# Tuning a nanobody against a bacterial four helix bundle protein

The target is a bacterial four helix bundle protein: MYEDINKLVVFQKAHVLVLEIYKITRHFPREEQYGLMSQMKRAAVSIPSNIAEGRARGSTKEYKRFLLIARGSLEELKYQIYLSKDLKFINQAQYEELITKVDQVGRMLNGLVRKIEG

The starting binder is a nanobody: EVQLVESGGGLVQPGRSLTLSCAASGFTISEYIVGWYRQAPGKQRELVAAIFWGMIEYIDSVRGRFTISRDNAKNSIYLQMNSLRPEDTALYYCARSNVDEFYGYLEFYWGQGTQVTVSS

Structure prediction before any mutation:
Amino acid sequence: MYEDINKLVVFQKAHVLVLEIYKITRHFPREEQYGLMSQMKRAAVSIPSNIAEGRARGSTKEYKRFLLIARGSLEELKYQIYLSKDLKFINQAQYEELITKVDQVGRMLNGLVRKIEG
Amino acid sequence: EVQLVESGGGLVQPGRSLTLSCAASGFTISEYIVGWYRQAPGKQRELVAAIFWGMIEYIDSVRGRFTISRDNAKNSIYLQMNSLRPEDTALYYCARSNVDEFYGYLEFYWGQGTQVTVSS
């Protein structure tokens, strides 16, 4: 019934995740400004950017292609969040909160891909 | 307190236009998915149009005829309804929706609705 707003919902969740990544990386060591901090921001931004681009392309095949690219960026970001915890740039609570948001976006992306295929 | 107050409904002839307004308070509309839904007698409530950021969704039956817009300064959303048809007759609701972070399902905050009647 309200499934037809799921495209907006996944985009909203991805956008919130981007904001959280920018917030948390502000406190990374200064030497990471062009390293892990930059890479995480880029991976995060790529997620909603590809969702938006896929929607704009106007074909189901292209929409799926861009959703899969977004999913790939999400997996890249997931590793980078884990790495940030191992490097002690974020604590366990911050890690768990970010991973919860990543997993929510992942489940929604998978749902959209399945809807296109079914 | 989250509040959504719709206005602009009425009785119009087929082919005419109406503009619905929704004034929101208690939250900033640009931070949430906001939209218009409608319910005809004996039917399920259905999405009409929703907006978040620069992304807009319409149901197919209104695409090209209805336009949703947002005025962040007035914390308001609008629905411009052109080329109205009898099948557009319904109670129109403004709504804020968000995904519950813990359970992942949609939560809605509804206005009281404004009636649109399209008849000869």

The site is mostly helical, with a hydrophobic stretch (target Y2, I5, L8, V9 and F11) and basic residues including K13, R55 and K101. Binder I33 in CDR1, F52, W53 and M55 in CDR2, and V99, L106 and F108 in CDR3 cover that stretch, while binder E57 forms a salt bridge with target R55. Numbering is sequential along each chain, not an antibody scheme.

All structures and effects on binding are computed, and none has been tested experimentally.

1. How is binding affected by E101->D in CDR3? Positively, the prediction says, and this becomes the running best. The glutamate grazes target K101 and Q104, while the aspartate grazes K13 and Q104. A shorter acid may sit better near these lysines, but such faint contacts don't explain the gain.

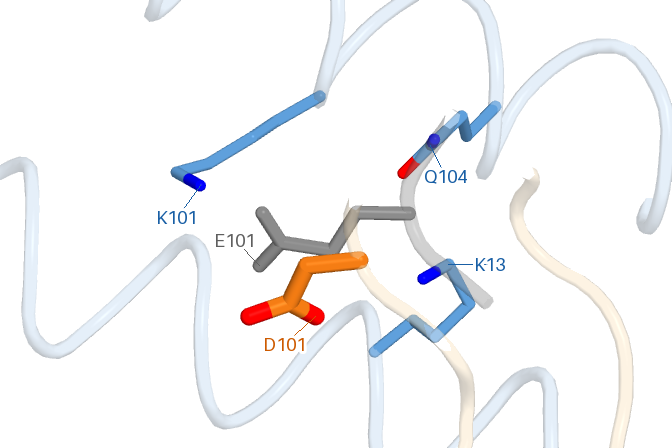
E101->D, with the old side chain gray, the new one orange, and target K13, K101 and Q104 blue. Here and below, any dashes link polar atoms that lie close in one sampled model; some don't hold up in repeat predictions, and the text doesn't count them.

2. What consequence does F52->T/M55->I/G104->N have? Predicted binding becomes far weaker. In CDR2, F52 rests on target F11 and Q12, and M55 on L8, F11, A52 and R55; in CDR3, G104 skims target K13 and Q104. The variant cannot be placed reliably. Lost hydrophobic coverage is plausible, though any of these mutations could be responsible.

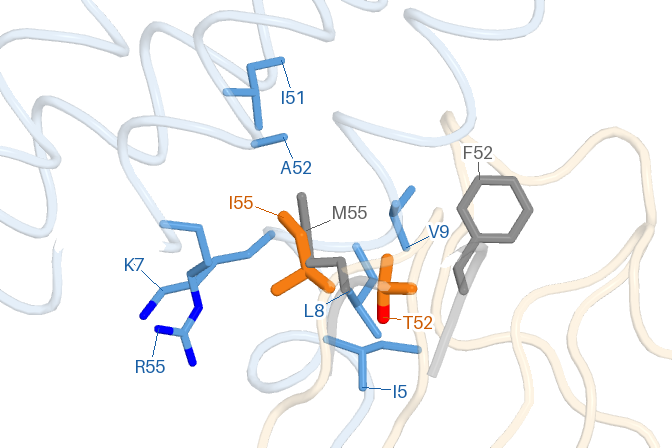
M55->I and F52->T overlaid on the earlier pose, near target L8, A52 and R55.

3. After F52->V alone, how well does the nanobody bind? Probably far less well than before. No dependable binding arrangement emerges. Valine is still hydrophobic, which suggests that covering target F11 and Q12 takes the ring's reach or flat face.

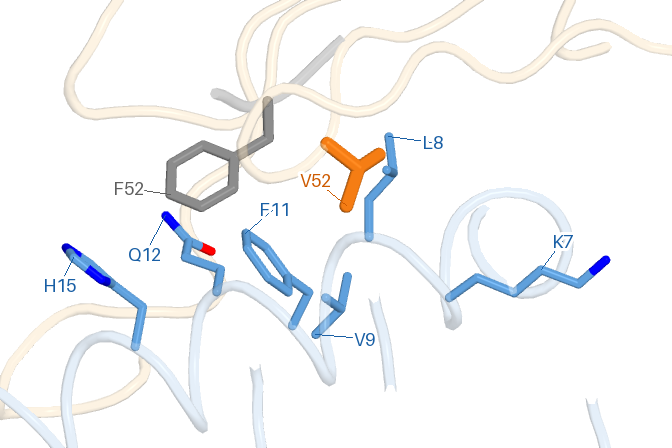
F52->V on the earlier pose, beside target F11 and Q12.

4. What does I33->D do to binding? It is predicted to impair it. This CDR1 isoleucine nestles against target L8, V9 and Q12. The variant's placement is uncertain, but burying a charge against leucine and valine is likely to be costly.

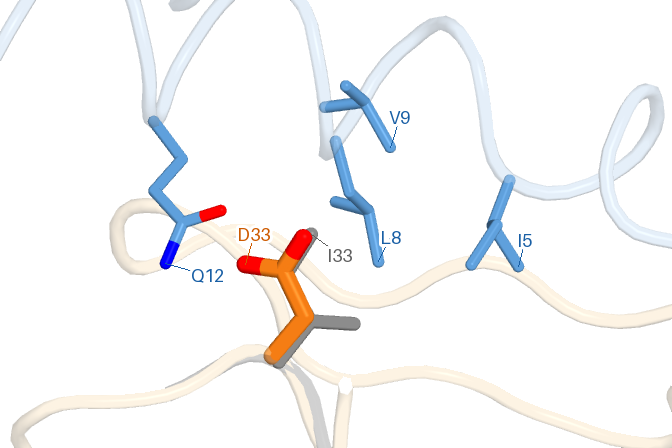
I33->D on the earlier pose, with target L8, V9 and Q12.

5. Would V99->Y/F102->V/L106->N bind less well than the running best? Yes, far less well by prediction. Within CDR3, V99 meets target K13, L106 covers target I5 and V9, and F102 has no steady partner. Polar asparagine may suit that greasy patch poorly, though there is no trustworthy complex to check.

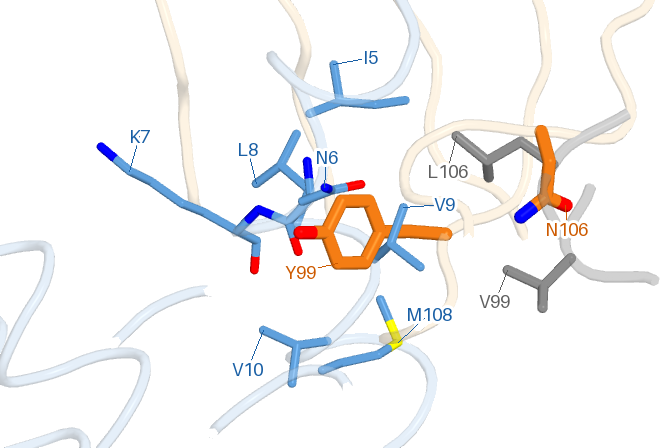
V99->Y and L106->N overlaid on the earlier pose, near target I5, V9 and M108.

6. Is I33->L/L106->V/F108->V an upgrade? No, it's a large predicted downgrade. The original side chains together cover target Y2, I5, L8, V9 and Q12, and the new contacts are uncertain. All the replacements are hydrophobic, so size and shape seem to matter too.

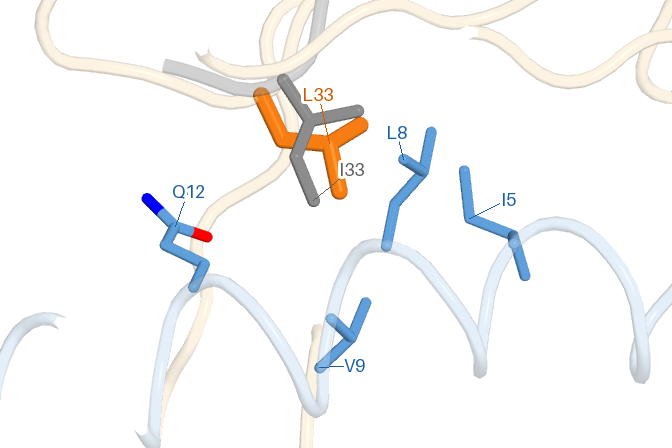
I33->L with target I5, L8, V9 and Q12.

7. How is binding affected by V99->P/L106->N/E107->I in CDR3? Very negatively in the model, which finds no convincing fit. Binder E107 has no steady contact to lose. Proline could distort the loop beside target K13, and asparagine again removes the leucine from target I5 and V9, but neither effect is isolated.

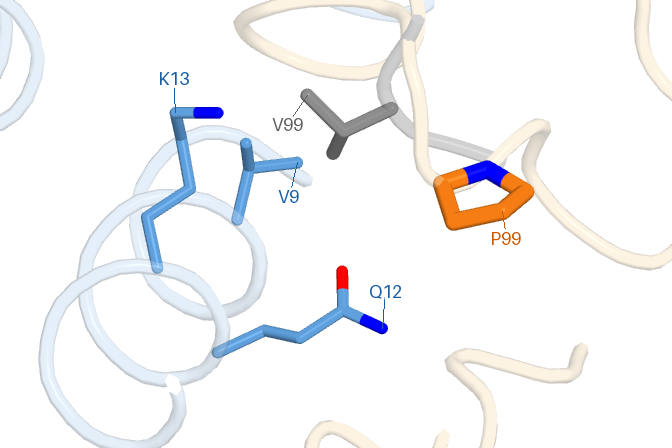
V99->P on the earlier pose, near target V9, Q12 and K13.

8. What follows from G104->D? Computed binding becomes much weaker. This CDR3 glycine only brushes target K13 and Q104, yet the variant has no reliable placement. An acid might seem welcome near lysine, but perhaps there is no room, or the loop needs glycine's backbone freedom.

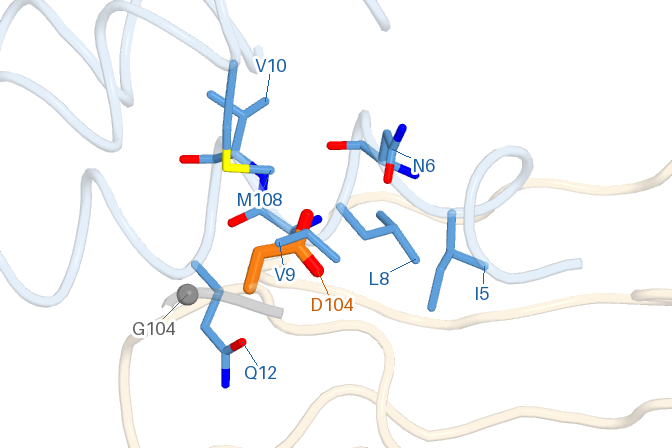
G104->D on the earlier pose, with target V9, Q12 and M108.

9. After I51->F/W53->Y/G104->L, how well does the nanobody bind? Probably much less well. In CDR2, I51 grazes target L8 and W53 leans on target F11; their replacements cannot be located with confidence. Given step 8, losing G104 might be enough, though the CDR2 mutations may contribute.

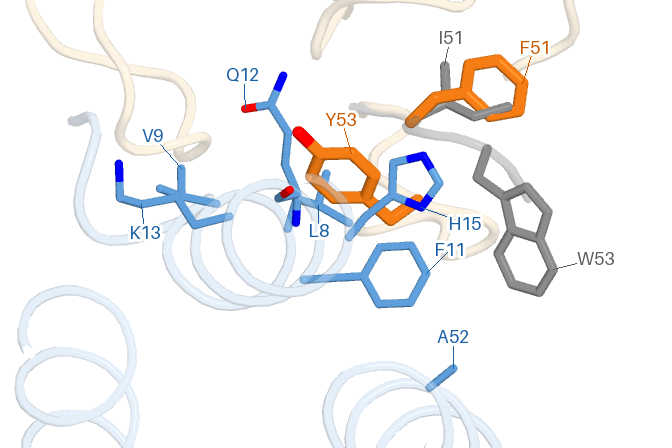
W53->Y and I51->F overlaid on the earlier pose, near target L8, F11 and H15.

10. What does I33->V do to binding? It severely impairs it, according to the prediction. Valine is just one carbon smaller, yet the binding arrangement becomes uncertain. The space against target L8, V9 and Q12 appears to need isoleucine's full length.

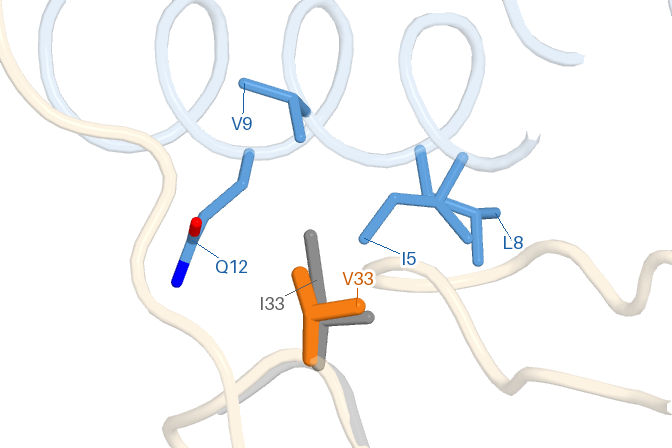
I33->V on the earlier pose, beside target L8, V9 and Q12.

11. Would G54->R/M55->F/V99->L bind less well than the running best? No, it is predicted to bind far better, and all three mutations carry forward. F55 keeps methionine's contacts with target F11, A52 and R55 but gives up L8. L99 only skims target Q12 and K13, where valine pressed on K13, and binder position 54 has no steady contact either way. An aromatic ring may fit well against phenylalanine and arginine, but the credit belongs to the set.

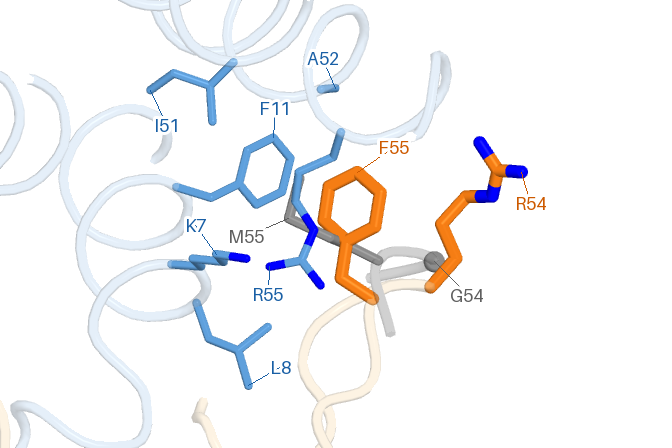
M55->F and G54->R with target F11, A52 and R55.

12. Is F52->L/I56->W/L106->I an upgrade over the running best? No, the model makes it a steep downgrade. L52 keeps target Q12 but trades F11 for L8. W56 retains the backbone hydrogen bond to target R55, and I106 still meets target Y2 and I5. Binder W53 gains target Q12 and H15, while binder F55 loses its packing against target R55. Removing the F52 ring is a likely contributor, echoing step 3.

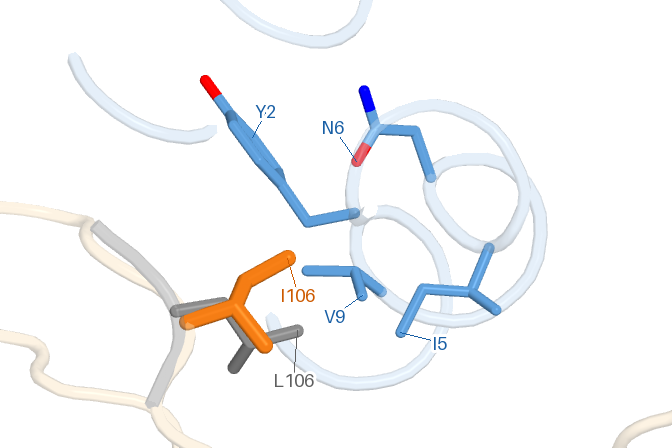
L106->I with target Y2, I5, N6 and V9.

13. How is binding affected by I33->V/L99->V/F108->D? Very negatively, by computation, with no clear bound position. Step 10 suggests that shortening I33 could suffice. The variant also trims L99 near target Q12 and K13, and puts an acid where F108 lay against target M1 and I5.

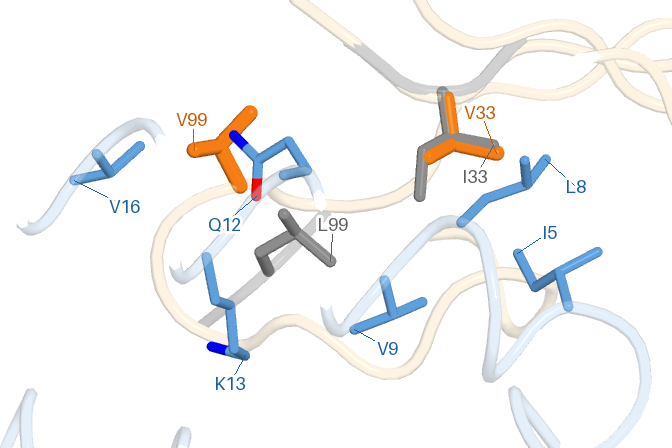
I33->V and L99->V on the earlier pose, near target L8, V9, Q12 and K13.

14. What consequence does F52->V/F55->D/L99->N have? Binding is expected to become far weaker, and the new contacts are unresolved. Rings that lay against target F11 disappear, and position 99 turns polar. Aspartate could in principle pair with target R55, but nothing here rescues the mutation from step 3.

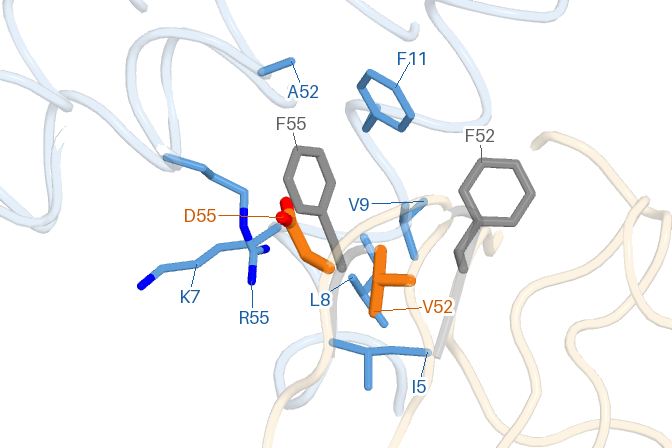
F55->D and F52->V on the earlier pose, with target F11, A52 and R55.

15. After I56->T in CDR2, how well does the nanobody bind? Probably about as well as before, so the running best stays. The hydrogen bond to target R55 uses the backbone and survives, which may explain the tolerance. Elsewhere, binder D101 gains a backbone hydrogen bond to target Q104, and binder F108 leaves target I5.

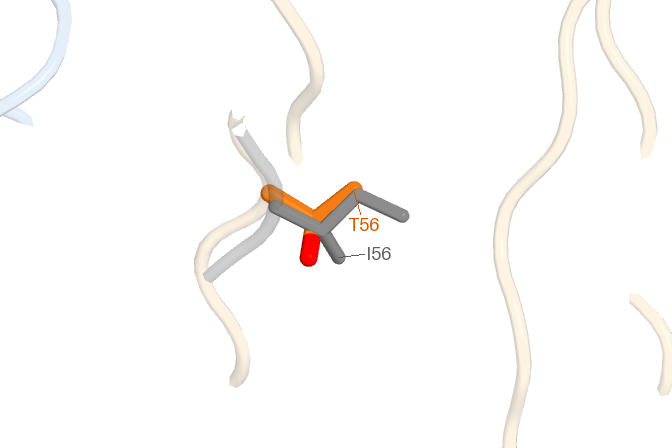
I56->T, with no target residue close enough to draw.

16. What does S97->V/N98->D/Y103->T do to binding? It enhances predicted binding, giving a new running best. None of these CDR3 positions had a steady contact, and now only V97 brushes target I5. However, binder L99 gains a backbone hydrogen bond to target K13 and packing against Q104, and binder D101 forms a salt bridge with target K101, while binder F108 loses target I5. Together, the mutations may reposition the loop.

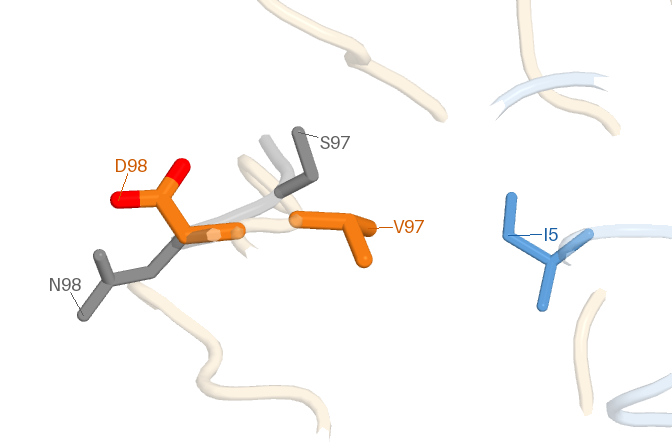
S97->V and N98->D with target I5.

17. Would I56->E bind less well than the running best? No, about as well in the model, and it is not kept. I56 now only grazes target L8 and R55, and glutamate grazes R55 without forming a salt bridge. Binder L106 loses target Y2. Again, the side chain at 56 seems to matter little.

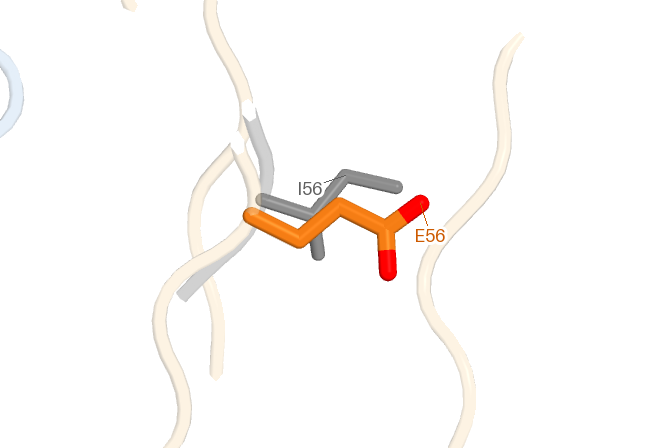
I56->E, with no target residue near enough to show.

18. Is V34->T/L99->Y/F102->I an upgrade? No, it's a predicted downgrade. Y99 keeps leucine's contacts with target V9, K13, Q104 and M108 and adds a hydrogen bond to Q104. Position 102 loses a faint touch on target T100, and binder L106 loses target Y2. Position 34 in CDR1 has no steady contact either way. These contacts don't clearly explain the decline.

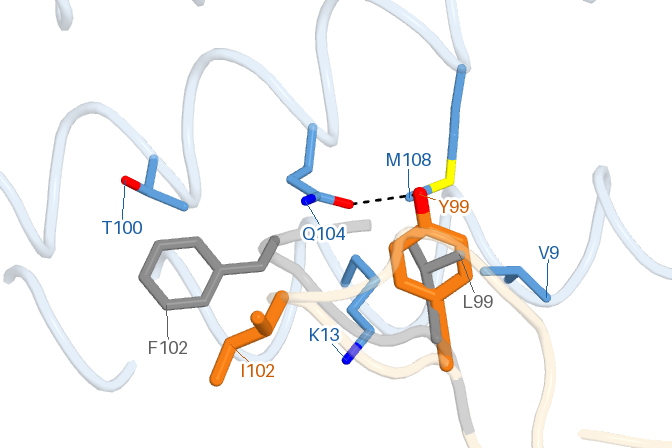
L99->Y and F102->I with target V9, K13, T100, Q104 and M108.

The best design overall comes from step 16 and is predicted to bind far better than the start. It carries G54->R/M55->F/S97->V/N98->D/V99->L/E101->D/Y103->T.

Its sequence is: EVQLVESGGGLVQPGRSLTLSCAASGFTISEYIVGWYRQAPGKQRELVAAIFWRFIEYIDSVRGRFTISRDNAKNSIYLQMNSLRPEDTALYYCARVDLDDFTGYLEFYWGQGTQVTVSS

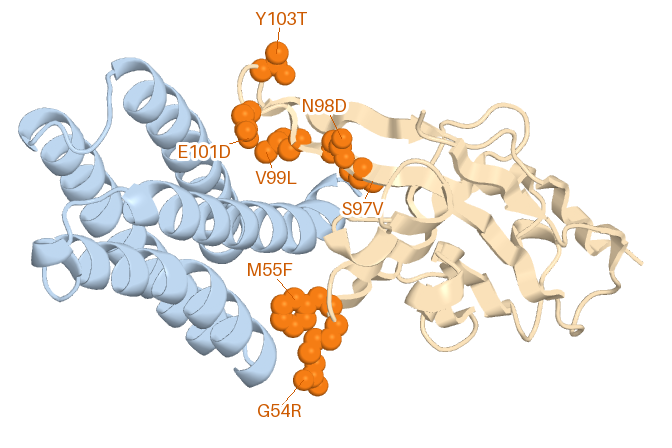
The final complex, with the target pale blue, the binder pale orange and side chains that differ from the start as orange spheres.

So what does this target want? The predictions favor closely fitted hydrophobic side chains: isoleucine at binder 33 against target L8, V9 and Q12, and aromatics at binder 52, 53 and 55 around target F11. The best design also has leucine at 99 against target V9, K13, Q104 and M108, and at 106 against target Y2 and V9. Single mutations support I33 and F52, while the others rest on contacts and combined changes.

Around that core, the predictions favor acids facing basic residues, with binder E57 pairing with target R55 and binder D101 with target K13 and K101. Binder position 56 tolerates threonine or glutamate. The models argue against shortening or charging I33, removing the F52 ring, replacing G104 and, less certainly, changing L106.